Q: What is the target, and what does the binder start from? The target is ketosteroid isomerase-like protein, from Cytophagales, and the chain used may be only one domain of it.
Target sequence: MKQNLLLSFSVLLICFSSALAQKKTTAQQEVEKMVVLFFDALTEADMPKLRQTCTDDFLLLEDGEVWNLDTLQAKLAGGRPADFKRVNSFDFFRTDVRGDVAWLAYENTAVITRGQRERTIRWLESAVLEKTKRGWRLRVLHSTVIRDKP
Starting binder, a minibinder of 94 residues: MRERLEELLEEAEELLEEQEEANERGTPLFLIFRDFMYSWGGEAKSVLRAVIASESGDEEALEIFDEKWDRRYDEYKLEALRAMVEILREILAQ

Predicted structure:
Amino acid sequence: MKQNLLLSFSVLLICFSSALAQKKTTAQQEVEKMVVLFFDALTEADMPKLRQTCTDDFLLLEDGEVWNLDTLQAKLAGGRPADFKRVNSFDFFRTDVRGDVAWLAYENTAVITRGQRERTIRWLESAVLEKTKRGWRLRVLHSTVIRDKP
Amino acid sequence: MRERLEELLEEAEELLEEQEEANERGTPLFLIFRDFMYSWGGEAKSVLRAVIASESGDEEALEIFDEKWDRRYDEYKLEALRAMVEILREILAQ
Repeated sequence: MKQNLLLSFSVLLICFSSALAQKKTTAQQEVEKMVVLFFDALTEADMPKLRQTCTDDFLLLEDGEVWNLDTLQAKLAGGRPADFKRVNSFDFFRTDVRGDVAWLAYENTAVITRGQRERTIRWLESAVLEKTKRGWRLRVLHSTVIRDKP
Repeated sequence: MRERLEELLEEAEELLEEQEEANERGTPLFLIFRDFMYSWGGEAKSVLRAVIASESGDEEALEIFDEKWDRRYDEYKLEALRAMVEILREILAQ
């Protein structure tokens, strides 16, 4: 009986510590979630969902190019093959919110599966978000692929 | 190393065929192709370097491969992948 109580107490302490270590403001959580939703929509080639994560004048700076939402729509027109899977994960180094403007810096990692083949890509990215009447929206995203990371 | 390079070549040849077909339909597989180029290119460069080093091969081939991999704009990426594939074919034919 004492052993079971000590185990329950230890599990509770671990959960507390994890929660405290990752505490962010509501605004910080919202802007980070919008980045996640953007990449979910991109992976699904879901253009209506992608537009909902962005301001109308959104720009993506990618690989030496500048894309707007119409460019992205054209690029996603082919959809995705049935055997394609892409799962993004994020390490947010900085999430700053000042009034109605937020900016983030993070590493974005994609694990991509095609059939039995699996590949990993990493980017360093920054994002600027604006708080609109409908909530936080991505306004600028800048992405740089990490080519030579061992 | 040659066996892995052969597997990488086959993977790229499959993607090239798939992308050519998609382009003919007017529905390019843009994100698939870009994701592939970034990830495949890194591994292919690493393995190619090892094969060239172990066989005292043509170091210039590796430099050209890297230059093509660094080619970023969409209109040049397909050309770049074709050139990279040809380099792998030539190395493996030796």

A: The site on the target mixes several surfaces. Strands supply a basic stretch, R114, R117 and R119, beside nonpolar I112 and I121. E62, D63 and E65 form an acidic patch near W67. A loop running through G78, R80 and P81 lies close to K75, L76 and F84. In the starting pose, helix 1 of the binder sets E11, E14 and E18 against the arginines, while helix 2 covers much of the rest with F30, L31, I32, R34, D35 and Y38. All of this is computed: the structures are models, and the verdicts on binding reflect predicted interface quality, with no experiment behind them.

Q: The first candidate has two replacements in helix 2: R to I at position 34 and W to E at position 40. How does it fare?

A: It is a far poorer predicted binder, so the starting design remains the current lead. R34 had salt bridges with the target's E62 and D63 and packed on W67; W40 packed on R119. With I34 and E40, the model settles on no dependable placement. A likely factor is that isoleucine has no charge to offer the acidic pair, though the two changes can't be separated.

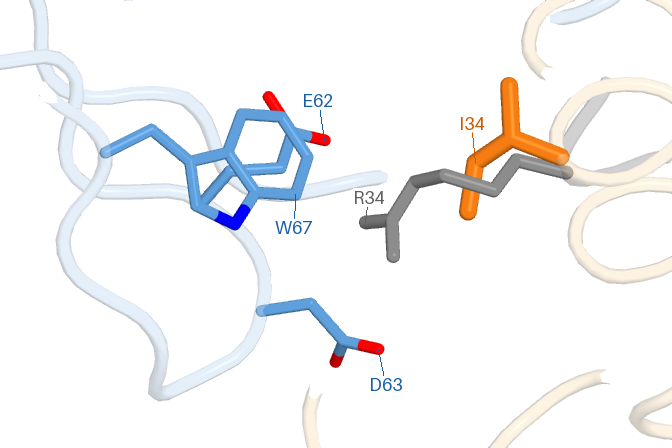
R to I at position 34, near target residues E62, D63 and W67; the old side chain is gray, the new one orange and the target's residues blue. Each close-up shows one of several predicted models, with close polar atoms joined by dashes; the text counts only contacts that most of the models share.

Q: Next, E to D at position 14 in helix 1, together with Y to G at position 38 in helix 2?

A: This one is also predicted to bind far worse, and the lead is unchanged. E14 made a salt bridge with the target's R117. Y38 hydrogen-bonded to D63 and packed on I121, V145 and R147. No reliable pose remains to show what D14 and G38 do. Aspartate keeps the charge at 14, whereas glycine has no side chain to replace the tyrosine's contacts, so the loss at 38 may weigh more.

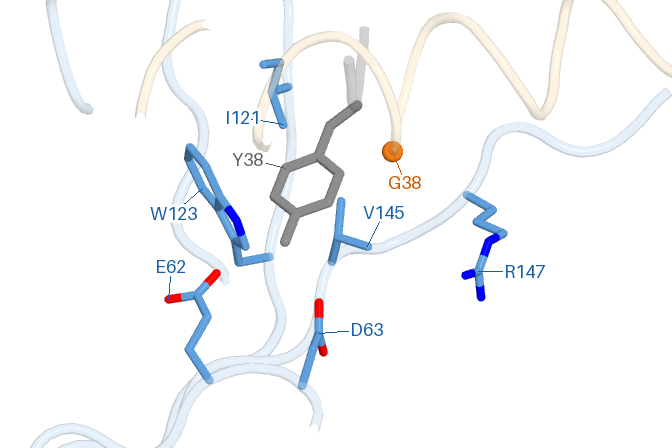
Y to G at position 38, with target residues E62, D63, I121, W123, V145 and R147.

Q: What about L to D at position 29, in the loop before helix 2, with G to P at position 42, within that helix?

A: Predicted affinity is far lower, and neither replacement is kept. L29 had only a marginal contact with the target's G78, while D29 gains a salt bridge with R80. Position 42 has no steady target contact before or after. Elsewhere, R34 loses its packing on W67 and now sits near R86, a like charge, and Y38 trades R147 for E62 and W123. The new salt bridge alone would suggest a gain, so the contacts don't fully explain the size of the drop.

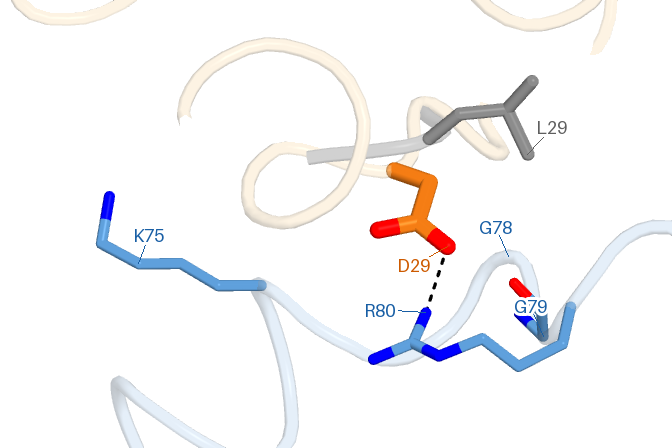
L to D at position 29, near target residues K75, G78, G79 and R80.

Q: Consider E to Q at position 11 in helix 1, and R to H at position 34 in helix 2.

A: The pair makes a poorer predicted binder, so the current lead stands. Q11 still packs on the target's R117, but a hydrogen bond to R119 replaces the salt bridge E11 had there. H34 keeps only a hydrogen bond to E62, losing the contacts R34 made with D63 and W67. Weaker charge pairing at both positions is a plausible reason, with no way to divide the blame.

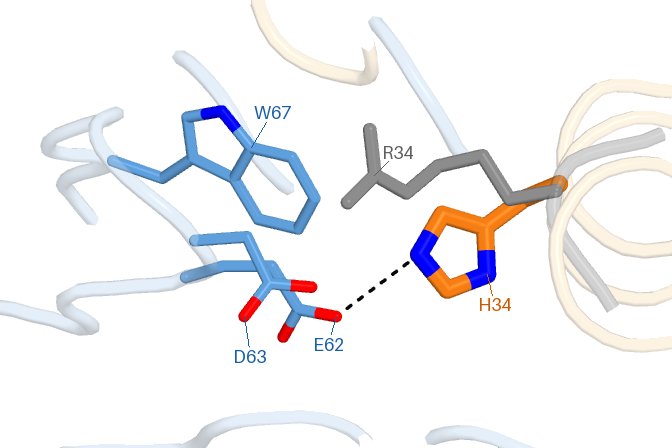
R to H at position 34, beside target residues E62, D63 and W67.

Q: And E to L at position 11 with E to R at position 43, one residue in each of the first two helices?

A: It is predicted to bind far worse, and the lead does not move. Both glutamates had salt bridges with the target's R119, and E11 also packed on R117. The replacements leave no trustworthy pose. Leucine removes one negative charge and arginine reverses the other, which probably suits such a basic stretch badly.

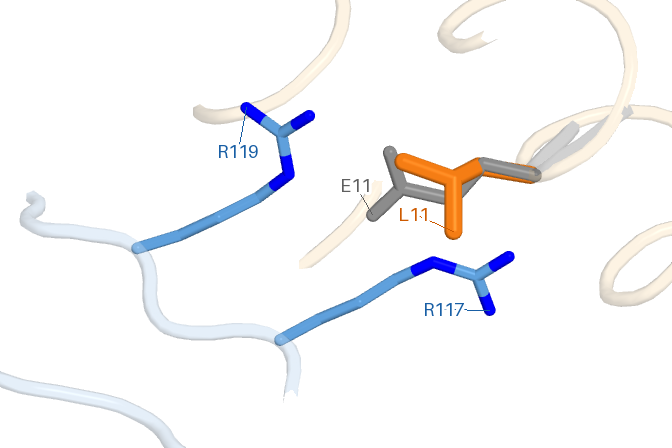
E to L at position 11, laid onto the earlier design's pose, with target residues R117 and R119.

Q: Now I to V at position 32, which faces the target from helix 2, along with G to P at position 42 again.

A: This candidate is a better predicted binder and becomes the current lead, carrying V32 and P42 forward. V32 packs on the target's P81 and F84 just as I32 did, and position 42 still has no steady contact. Around them, P28 gains a backbone hydrogen bond with G78, L29 packs on P81, and L31 shifts from L76 to F84. R72 is no longer close to R147, a like charge. Those shifts may contribute, but nothing isolates either replacement.

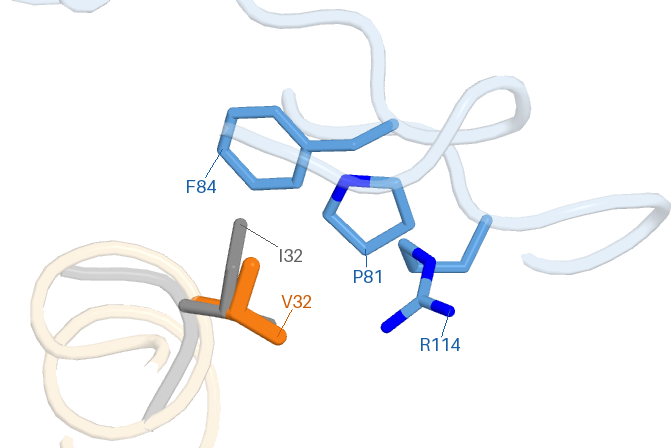
I to V at position 32, near target residues P81, F84 and R114.

Q: On that lead, F to I at position 30 and L to N at position 31, neighbors in helix 2?

A: Predicted affinity is far lower, and the lead keeps F30 and L31. F30 packed on the target's W67 and K75, and L31 on F84 and R86. The altered pair gives no settled pose. Isoleucine lacks the aromatic ring and asparagine is polar where leucine was greasy, so poorer nonpolar packing is a reasonable guess for the pair.

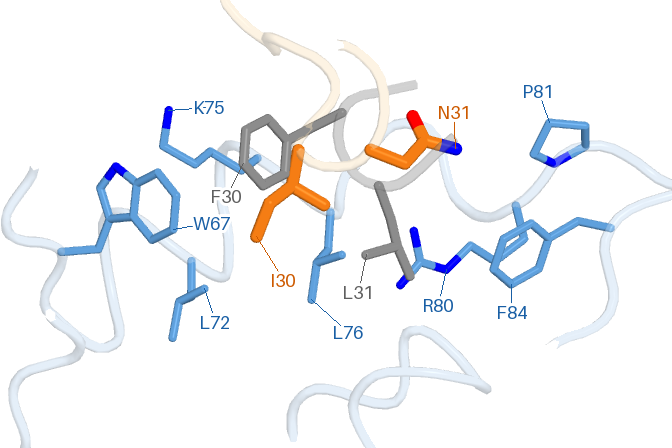
F to I at position 30 and L to N at position 31, with target residues W67, L72, K75, L76, R80, P81 and F84.

Q: Take E to R at position 11 and E to R at position 18, both in helix 1.

A: The result is a far poorer predicted binder, and both glutamates stay. E11 packed on the target's R117 and had a salt bridge with R119; E18 had one with R114. With arginines there instead, the model finds no firm pose. Repulsion between like charges is the natural inference.

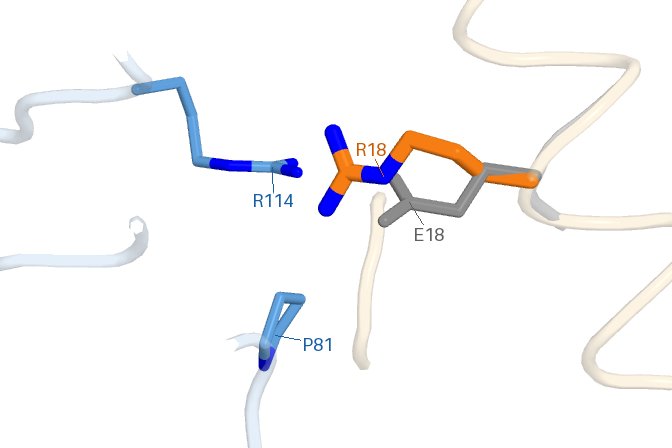
E to R at position 18, laid onto the earlier design's pose, near target residues P81 and R114.

Q: W to E at position 40 comes back, this time with R to H at position 49, farther along helix 2.

A: It is predicted to bind far worse, leaving the lead as it was. W40 packed on the target's R119, and R49 had no steady contact. Neither new side chain is confidently placed. An acid near R119 could have been welcome on charge alone, so the contacts leave this result largely unexplained.

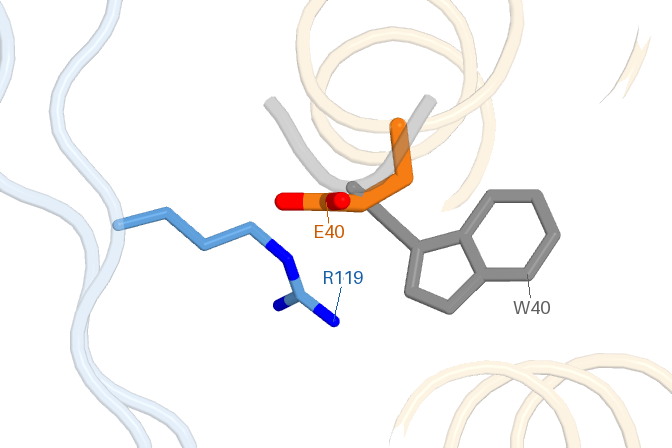
W to E at position 40, near target residue R119.

Q: Then N to A at position 23, late in helix 1, and S to Y at position 39 in helix 2?

A: Predicted affinity is higher, and A23 and Y39 join the current lead. Position 23 makes no steady contact either way. S39 packed on the target's R119 and I121; Y39 keeps both, adds I112, and its backbone hydrogen-bonds to R119. There are costs: W40 no longer packs on R119, and P28 loses its backbone hydrogen bond with G78. The larger aromatic surface of tyrosine probably helps, although A23 arrived with it.

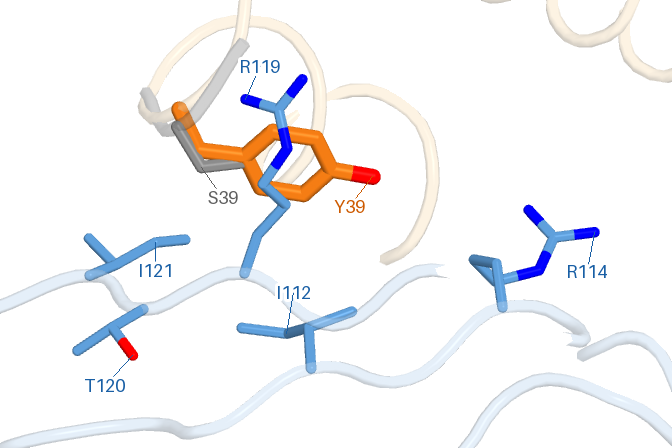
S to Y at position 39, with target residues I112, R114, R119, T120 and I121.

Q: Try V to A at position 32, with D to E at position 74, in a loop of the binder.

A: The prediction is about level with the current lead, which therefore keeps V32 and D74. A32 still packs on the target's P81 and F84, and position 74 has no steady contact in either version. L29 now packs on R80, while K77 comes near K75, a like charge. Alanine is smaller but still nonpolar, which may be why so little changes.

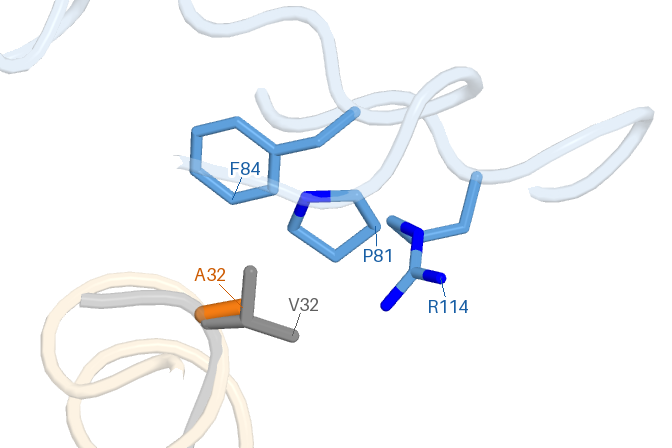
V to A at position 32, near target residues P81, F84 and R114.

Q: What do two acids do: L to D at position 29 in the loop and V to D at position 32 in helix 2?

A: Together they make a far poorer predicted binder, and neither is adopted. In the lead, L29 packs on the target's G78 and P81, and V32 on P81 and F84. The double replacement has no dependable pose. A charged side chain against P81 and F84 is a poor match for nonpolar surroundings, which may count against D32, but this candidate alone doesn't separate the two.

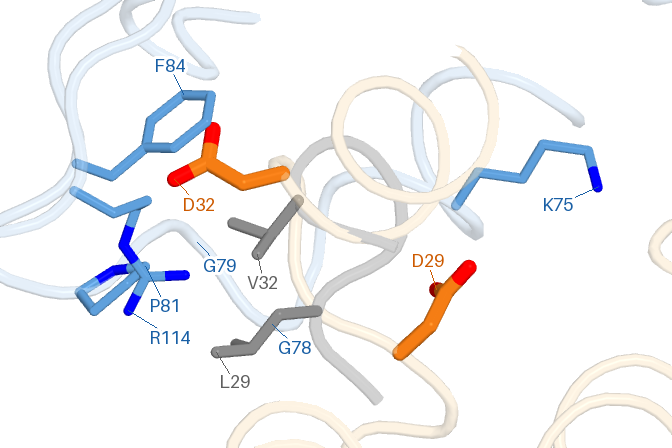
L to D at position 29 and V to D at position 32, laid onto the earlier design's pose, with target residues K75, G78, G79, P81, F84 and R114.

Q: Back in helix 1, R to V at position 4 and E to K at position 11?

A: This is predicted to bind far worse, so R4 and E11 remain. R4 sits near the target's R119, a like charge, and valine would remove that tension. E11, however, packs on R117 and has a salt bridge with R119. The model offers no firm pose for the pair. Lysine puts a positive charge among arginines, which probably outweighs any relief at position 4.

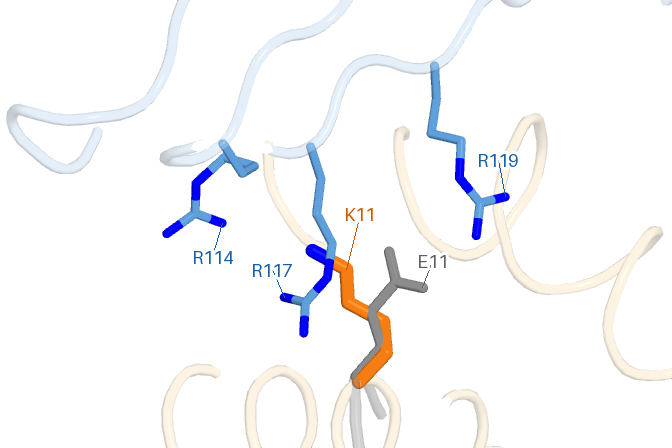
E to K at position 11, laid onto the earlier design's pose, near target residues R114, R117 and R119.

Q: And R to W at position 34 with D to P at position 35, side by side in helix 2?

A: It is a poorer predicted binder, and the lead holds. R34 packed on the target's E62 and had a salt bridge with it; W34 hydrogen-bonds to E62 and packs on E62, D63 and W67. D35 had a salt bridge with R86 and packed on I112 and I121, whereas P35 keeps only I112. So W34 gains packing, but both positions lose their charge pairing, a likely reason for the decline.

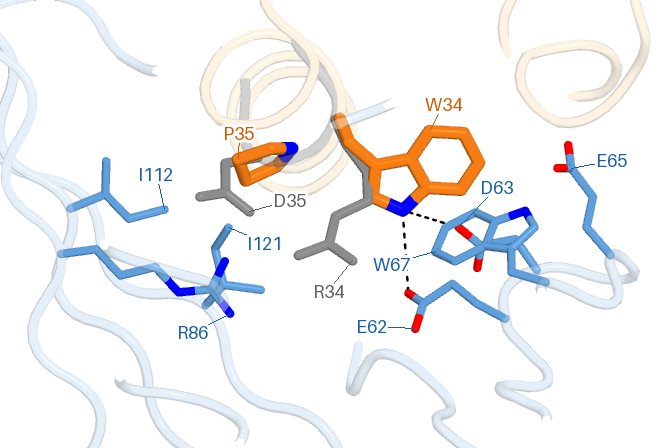
R to W at position 34 and D to P at position 35, with target residues E62, D63, E65, W67, R86, I112 and I121.

Q: Next, T to S at position 27 and L to D at position 29, both in the loop between helices 1 and 2.

A: The candidate is a better predicted binder and becomes the current lead, with S27 and D29 carried forward. T27 packed on the target's G78; S27 packs on K75 and has a backbone hydrogen bond with G78. L29 packed on G78 and P81; D29 packs on R80 and forms a salt bridge with it. Nearby, A22 and R25 now pack on G78, and the side chain of R25 hydrogen-bonds to its backbone. Opposite charges at D29 and R80 offer a plausible reason, but S27 came along too.

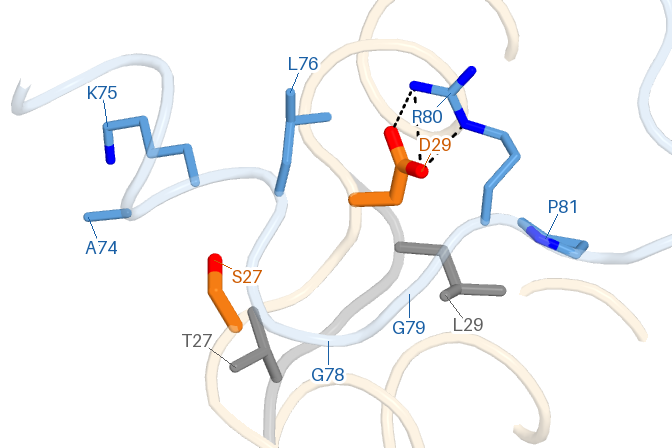
T to S at position 27 and L to D at position 29, near target residues A74, K75, L76, G78, G79, R80 and P81.

Q: Which design is the overall best, and how does it compare with the start?

A: It is this current lead, with S27, D29, V32, Y39 and P42 facing or near the site and A23 in helix 1. It is predicted to bind far better than the starting design.
Best design: MRERLEELLEEAEELLEEQEEAAERGSPDFLVFRDFMYYWGPEAKSVLRAVIASESGDEEALEIFDEKWDRRYDEYKLEALRAMVEILREILAQ

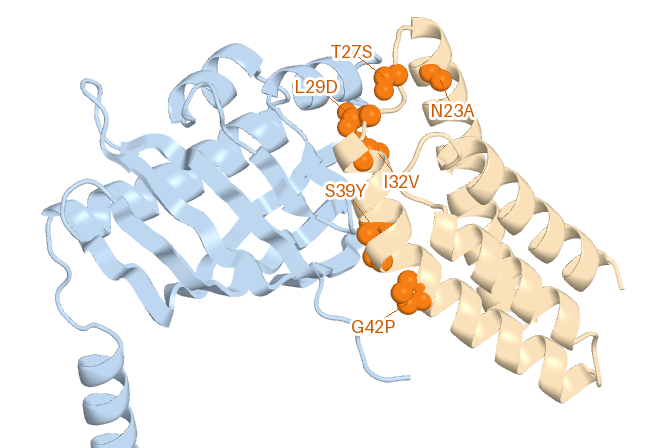
The whole complex, target pale blue and binder pale orange, with the side chains that differ from the start as orange spheres.

Q: What, then, does this target want from a binder?

A: The predictions favor acids facing the basic stretch: E11, E14, E18 and E43 against R114, R117 and R119. Every replacement tried at 11 came in a losing pair, whether neutral or positive, so neutral and basic side chains look best avoided there. Position 34 favors arginine beside E62 and E65; isoleucine, histidine and tryptophan all came in losing pairs. D35 answers R86, and Y38 reaches E62, I121, W123 and V145.

Nonpolar contact matters too. F30 and L31 cover W67, L72, L76 and F84, and were only tested together. Position 32 accepts valine or alanine against P81 and F84, but probably not aspartate: D29 succeeds beside S27 yet fails beside D32. At 39, tyrosine is favored over serine, with A23's share unknown.

Some lessons stay conditional. D29 suits R80 in the best design, but did badly with P42 in the starting one. P42 itself did well only alongside V32, and touches nothing steadily. Changing W40 to glutamate lost in both pairings, for reasons the contacts don't settle.